Mutations in a Helical Minibinder Against a Hahellaceae Sulfurtransferase

The starting design was a 78-residue minibinder modelled with two helices lying against a sulfurtransferase from Hahellaceae. All structures and outcomes described here were computed, not measured, and the predicted effects on binding may be mistaken.

Target sequence: MARTEFPTDKEGFLRDTRDWSESVAHELARAGSIELDPPRLKLLVAARDYYDQYGQAPLARSFVRHCQQQDPAVSSMTLMQYFPPSSQAGSSIKQICRIAGLPKPPGCL

Starting binder sequence: SREERREEIRAVMRDTEQQIREIIQEIRMLKALARLLARIGSPNARYLRREAKRMIKEDRRDLRELRKLYRELRRELQ

Predicted complex (target, then binder):
Amino acid sequence: MARTEFPTDKEGFLRDTRDWSESVAHELARAGSIELDPPRLKLLVAARDYYDQYGQAPLARSFVRHCQQQDPAVSSMTLMQYFPPSSQAGSSIKQICRIAGLPKPPGCL
Amino acid sequence: SREERREEIRAVMRDTEQQIREIIQEIRMLKALARLLARIGSPNARYLRREAKRMIKEDRRDLRELRKLYRELRRELQ
Repeated sequence: MARTEFPTDKEGFLRDTRDWSESVAHELARAGSIELDPPRLKLLVAARDYYDQYGQAPLARSFVRHCQQQDPAVSSMTLMQYFPPSSQAGSSIKQICRIAGLPKPPGCL
Repeated sequence: SREERREEIRAVMRDTEQQIREIIQEIRMLKALARLLARIGSPNARYLRREAKRMIKEDRRDLRELRKLYRELRRELQ
């Protein structure tokens, strides 16, 4: 796979969400020591769908509700399972937004 | 190490607490919506009220799980 250059800020968030692709997502995830698999990619795509629809990066609760439209089994625990909070990577929703190439969620500084 | 484990527990507790706060706020908003829909009373309003009540039940379940996790993690730090 050809190397893809994409500008990020100091925290690893894409500066332009239009640079995002599946290959960029894998690189963003590896920077946080996450290997993407189909369930994780599905959550990332859902986060981008949310952003396309509402124009804002989601908060965790809003994102869970969004995902539940297609999969009622999704919960807050689902987010934490796939994107475990840590002191290095932050909250589950912060990691999801970063790897999905979205702006930081509101209230996540 | 033991301190690394404790830092991981604290990170999970912080995210758990934040999600608890968000769920509580969502429940408050859904209850207010259900009250408004009850006043309207149309067939559409009755359908949407049932959906709001279903969402509250799901939120209470998720809240219980998060609170249980928070208590378990808190005990591990003691």

The binder's first helix ran from the target's P85–S87 loop, past target S92 and S76, to target R61 and R65. The second helix brought acidic side chains to the same arginines and leucines to target S76, M77 and M80. Each round mutated the binder's working design, the best so far, and was compared with it.

1. E22S and M55D together ranked far lower. On the first helix, E22 had hydrogen-bonded to the backbone of target R61; on the second, M55 had rested against target R65 and bonded to it through its own backbone. Both replacements were shorter, and the variant had no reliable pose from which to separate their effects.

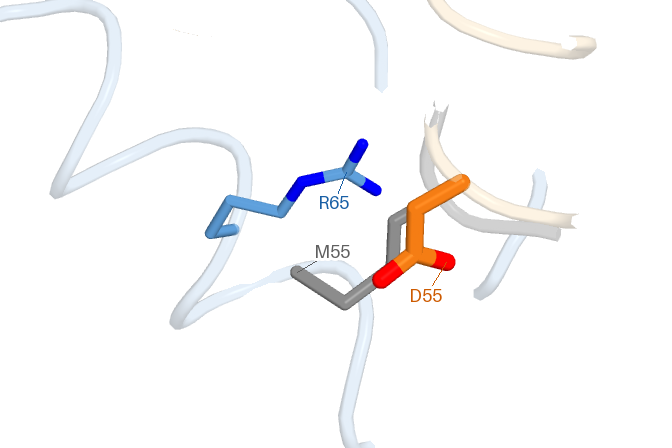
M55D laid onto the earlier pose near target R65, with the old side chain gray, the new one orange and target residues blue. Here and below, any dashes link polar atoms that lie close in one sampled model; the description keeps to bonds found in a majority of the models.

2. The pair D59N and E65H also ranked far lower. Binder D59 had formed salt bridges with both target arginines, whereas binder E65 only grazed target M77. Losing those bridges is the likelier cause, but the mutations came together and the complex could not be placed with confidence.

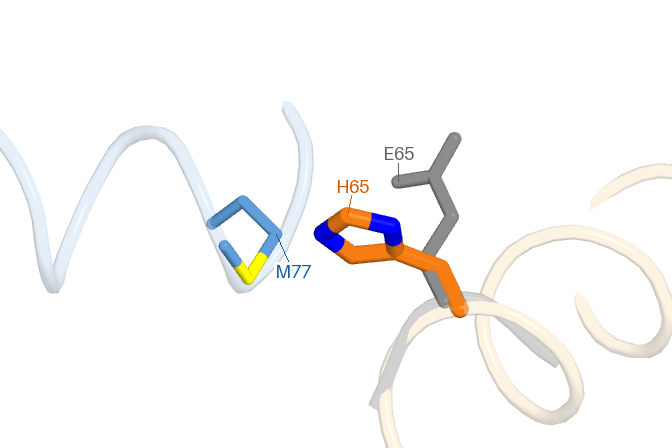
E65H laid onto the earlier pose near target M77.

3. D15N with E26M ranked far lower. Binder D15 had lain against target P85 and S91 and hydrogen-bonded to the side chain and backbone of target S92, while binder E26 paired with both arginines. Two charges disappeared at once, and no dependable pose showed which mattered.

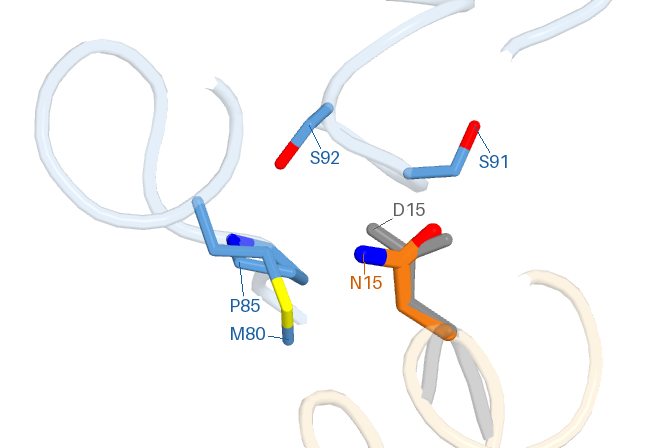
D15N laid onto the earlier pose near target M80, P85, S91 and S92.

4. On its own, D62N ranked lower. The binder's aspartate had formed a salt bridge with target R61 and hydrogen bonds with target S76. Asparagine keeps the shape but not the charge, which suggests that the charge mattered, although the variant's placement was uncertain.

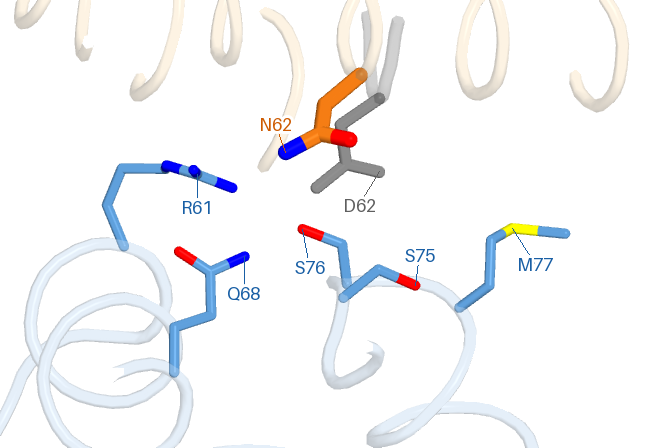
D62N with target R61, Q68, S75, S76 and M77.

5. Q19N ranked lower as well. Binder Q19 had reached from the first helix to touch target A60 and hydrogen-bond to target S76. The same amide on a side chain one carbon shorter may have fallen short of them; no trustworthy pose was available to check.

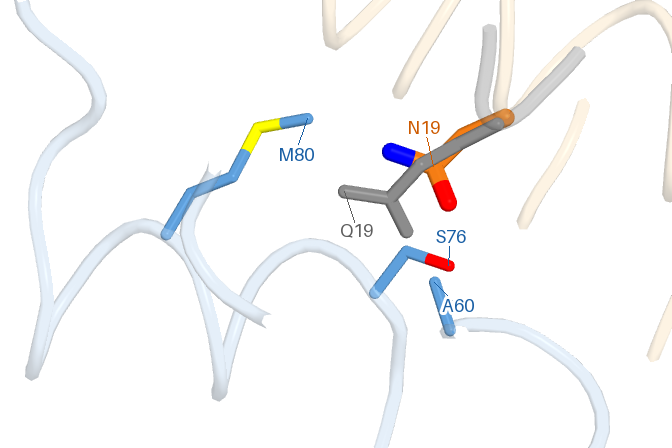
Q19N with target A60, S76 and M80.

6. Combining M55I and L66M gave a lower-ranking design. These second-helix residues had packed against target R65 and S76, respectively. Both stayed hydrophobic but changed shape, and with the pose unresolved, neither could be singled out.

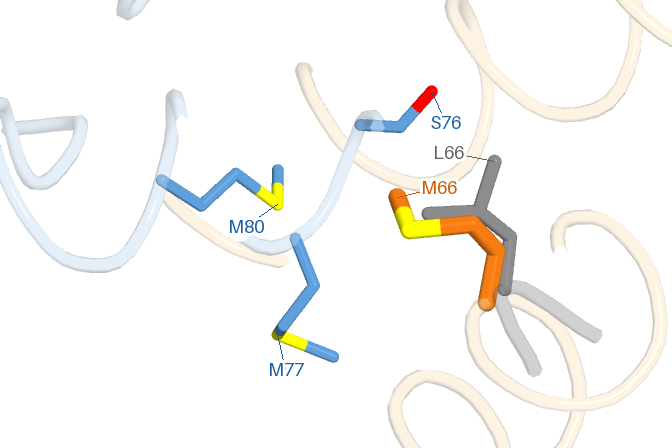
L66M with target S76, M77 and M80.

7. Q19H ranked far higher and became the working design. The histidine gave up glutamine's contact with target A60, but hydrogen-bonded to both target S76 and S92 and packed against target S76 and M80. Its ring, with two nitrogens and a flat face, appears suited to linking the serines beside a methionine. The gain came even though binder D62 lost its hydrogen bonds to target S76 and binder E26 packed less against target R61.

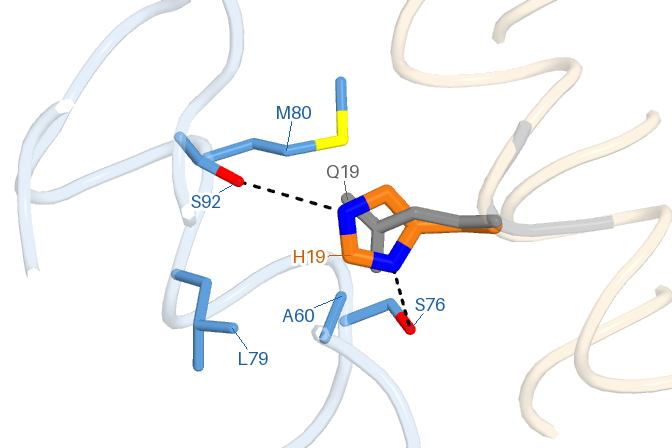
Q19H with target A60, S76, L79, M80 and S92.

8. M55N ranked far lower, leaving no convincing pose. The binder's methionine had lain along target R65, whose side chain has a hydrocarbon stretch beneath its charged tip. A short, polar asparagine would probably cover that stretch poorly and is also less favorable in a helix.

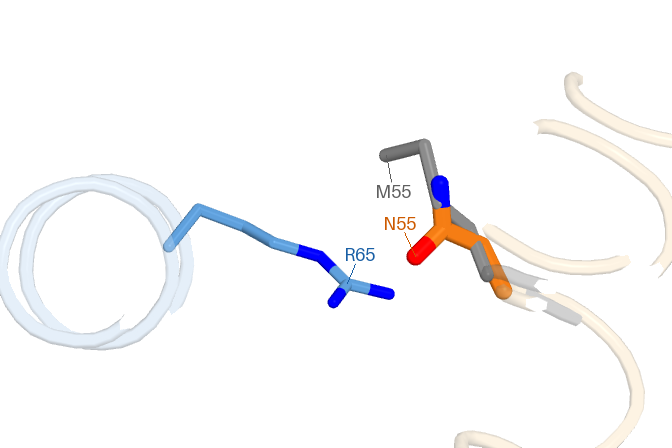
M55N laid onto the earlier pose near target R65.

9. With E22Q and M55N together, the design again ranked far lower. The mutations altered the binder's contacts with target R61 and R65, respectively, and the pose was once more uncertain. Since M55N alone had caused a large drop, this round revealed little about E22Q.

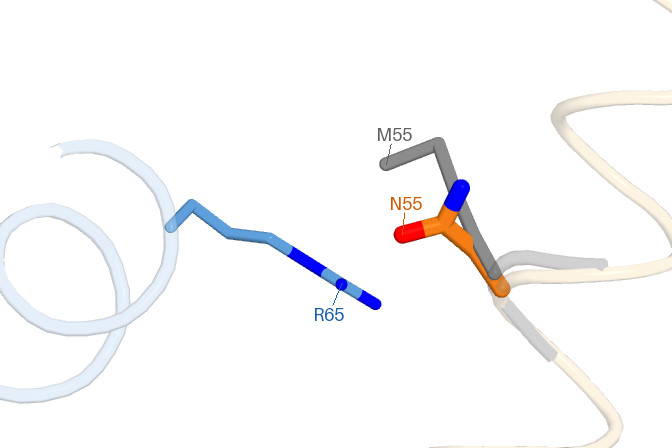
M55N, from the double mutant, laid onto the earlier pose near target R65.

10. E22Q alone ranked lower. The glutamine still packed against target R61 but lost the glutamate's hydrogen bond to its backbone, and binder H19 lost its bond to target S92. A negative charge may be useful this close to the arginine.

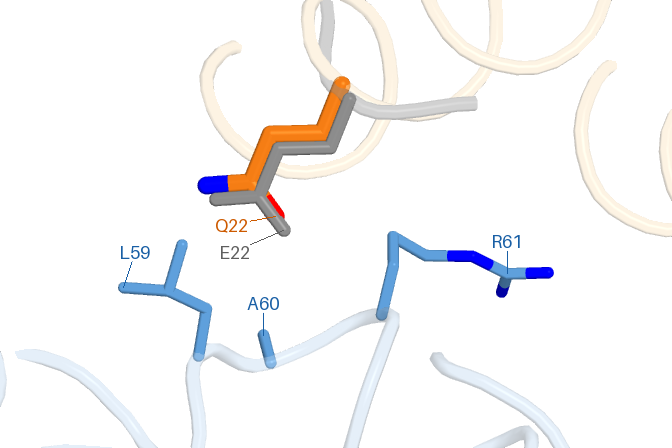
E22Q with target L59, A60 and R61.

11. T16L ranked about level with the working design and was not kept. Binder T16 had only brushed target M80, and the leucine packed against it, as binder D15 now did too. However, binder H19 exchanged its contact with target M80 for one with target A60, so packing seems to have been redistributed more than improved.

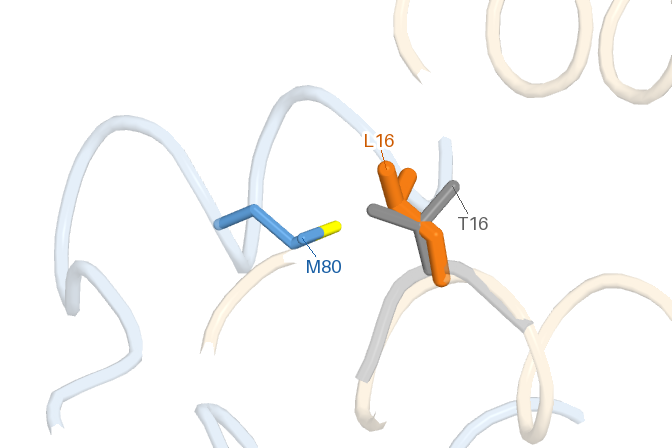
T16L with target M80.

12. At the same position, T16D ranked far lower. Like threonine, the aspartate scarcely reached target M80, and binder E7 even gained a contact with target S87. The contacts do not explain the drop. One possibility is that a charge is unwelcome beside the methionine and binder D15, where threonine and leucine were both tolerated.

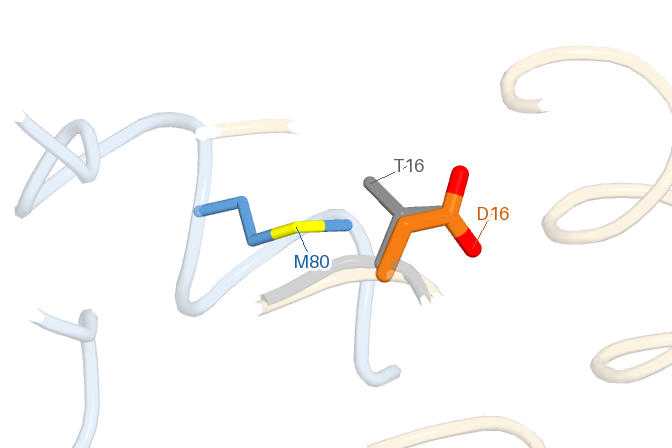
T16D with target M80.

13. M55F left the ranking essentially unchanged, and the methionine stayed. Phenylalanine preserved the packing on target R65, though the backbone hydrogen bond was lost, as was the contact of binder H19 with target M80. Taken with the earlier variants, this suggests that the position needs a nonpolar side chain with enough reach.

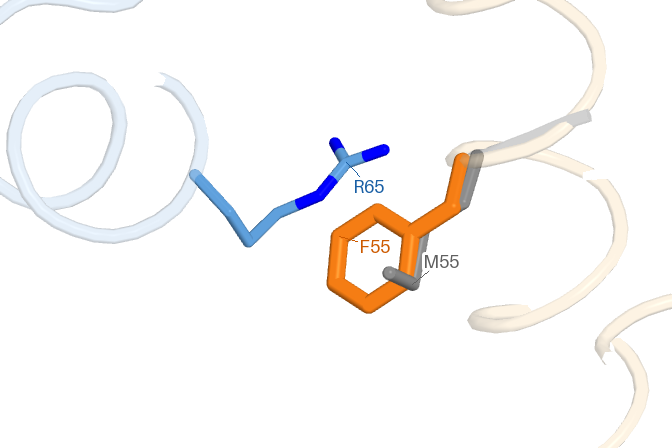
M55F with target R65.

14. E26S and E65Q together ranked higher, and both were carried forward. Binder S26 replaced salt bridges to both target arginines with a hydrogen bond to target R65, while binder Q65 remained at the fringe of target S75 and M77. Binder E22 gained a hydrogen bond to the backbone of target A60. Removing two charges may have eased repulsion among the binder's acidic residues, but neither mutation was tested alone.

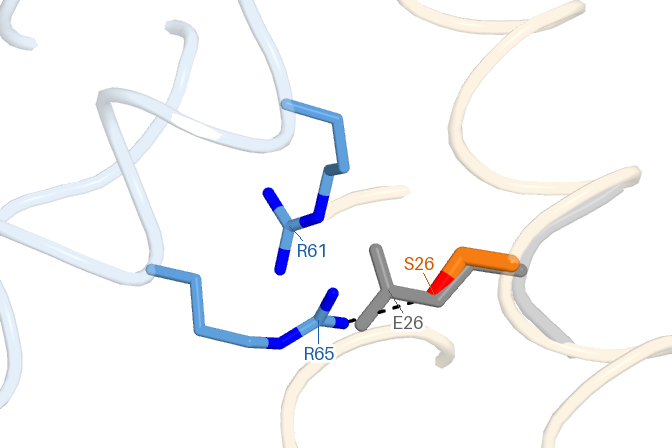
E26S with target R61 and R65.

15. The combination of S26P and L69E ranked far lower and could not be placed reliably. Binder S26 had hydrogen-bonded to target R65, and binder L69 had packed on target M77. Proline tends to disrupt a helix, and glutamate is a poor partner for methionine, so either could have been responsible.

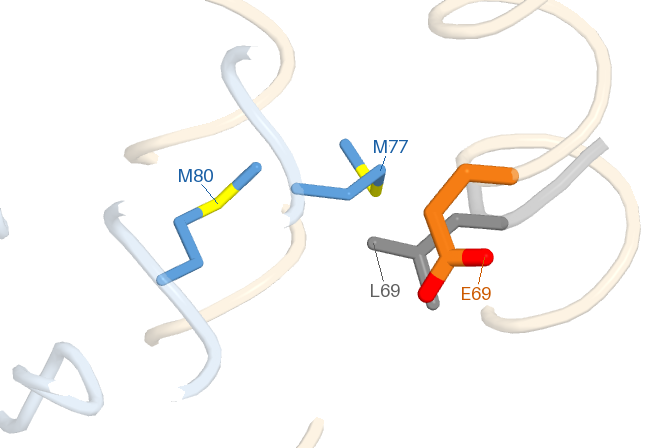
L69E with target M77 and M80.

16. H19N with L66F ranked far lower, again without a credible pose. The first removed the binder's ring between target S76 and S92, and the second enlarged a side chain already against target S76 and M77. Asparagine had fared poorly at position 19 before, but crowding by phenylalanine may also have contributed.

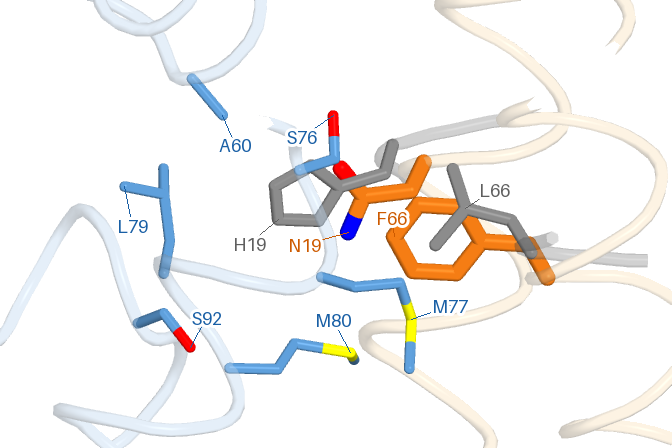
H19N and L66F with target A60, S76, M77, L79, M80 and S92.

17. Repeated in the current working design, E22Q ranked far lower. This time the glutamine kept the hydrogen bonds to the backbone of target A60 and R61 and added packing on that arginine, while binder E58 gained a salt bridge with target R65. These contacts do not account for the result. The lost charge was common to both single-mutant tests, and perhaps mattered more once two other glutamates had gone.

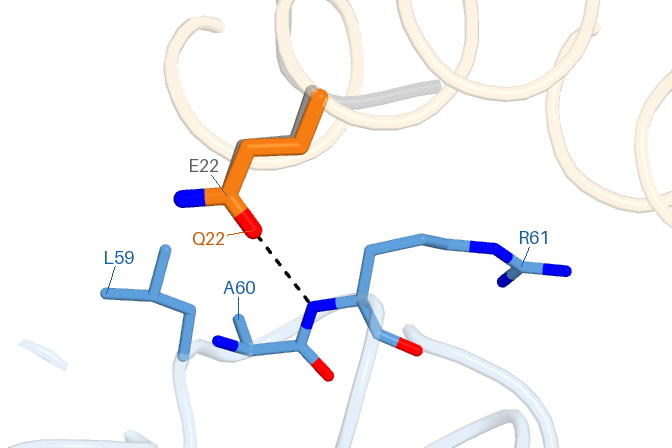
E22Q with target L59, A60 and R61.

18. E7R and E58L together ranked higher and were retained. Binder E7 had made no persistent contact, whereas the arginine lay against target S87. Binder E58 had only skimmed target R61 and Q68, whereas the leucine packed on target Q68 and P72. Binder E8 also gained contact with target S87, and binder E22 traded its bond to target A60 for packing on target R61. Broader packing plausibly helped, though the credit cannot be divided between the mutations.

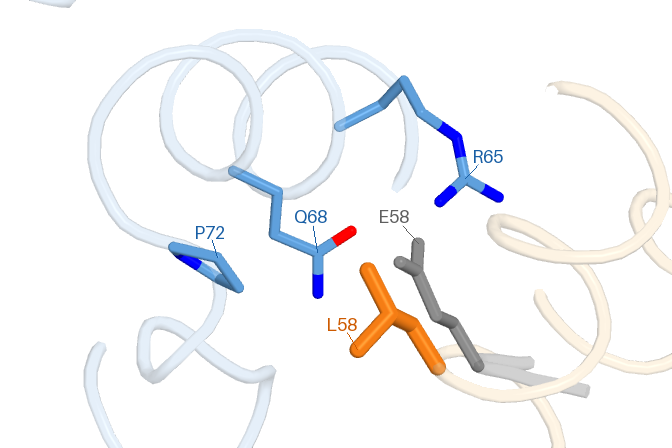
E58L with target R65, Q68 and P72.

The design from round 18 was the best overall. It carried E7R, Q19H, E26S, E58L and E65Q, ranked far higher than the start and had a confidently predicted interface.

Final binder sequence: SREERRREIRAVMRDTEQHIREIIQSIRMLKALARLLARIGSPNARYLRREAKRMIKLDRRDLRQLRKLYRELRRELQ

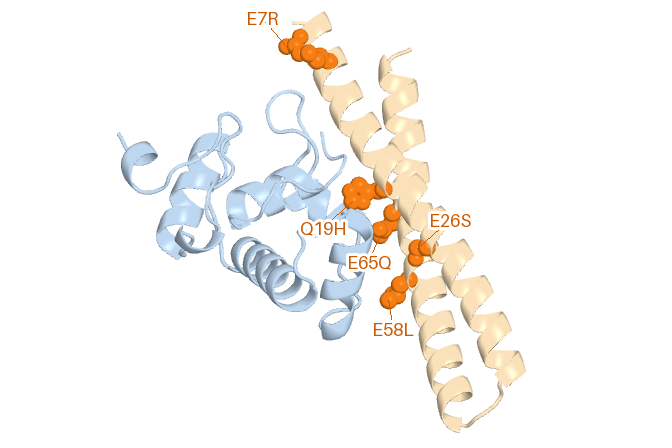
The final complex, with the target pale blue, the binder pale orange and side chains that differ from the start as orange spheres.

Against this target, the predictions favor histidine at binder position 19, linking target S76 and S92 beside M80. They favor acidic residues at binder positions 22 and 62, near target R61, and probably at 59, between the arginines, and 15, against target S92, though the last two were changed only in pairs. Not every acid was needed: neutral residues at binder positions 26 and 65 ranked higher together, as did arginine at 7 with leucine at 58, beside target S87 and P72, respectively.

Around this polar center, the predictions favor methionine or phenylalanine at binder position 55 against target R65 and, less certainly, the leucines at 66 and 69 against target S76 and M77. They disfavor asparagine at binder positions 19, 55 and 62, glutamine at 22 and aspartate at 16. Proline at 26 and glutamate at 69 are also suspect, although they were tested only together.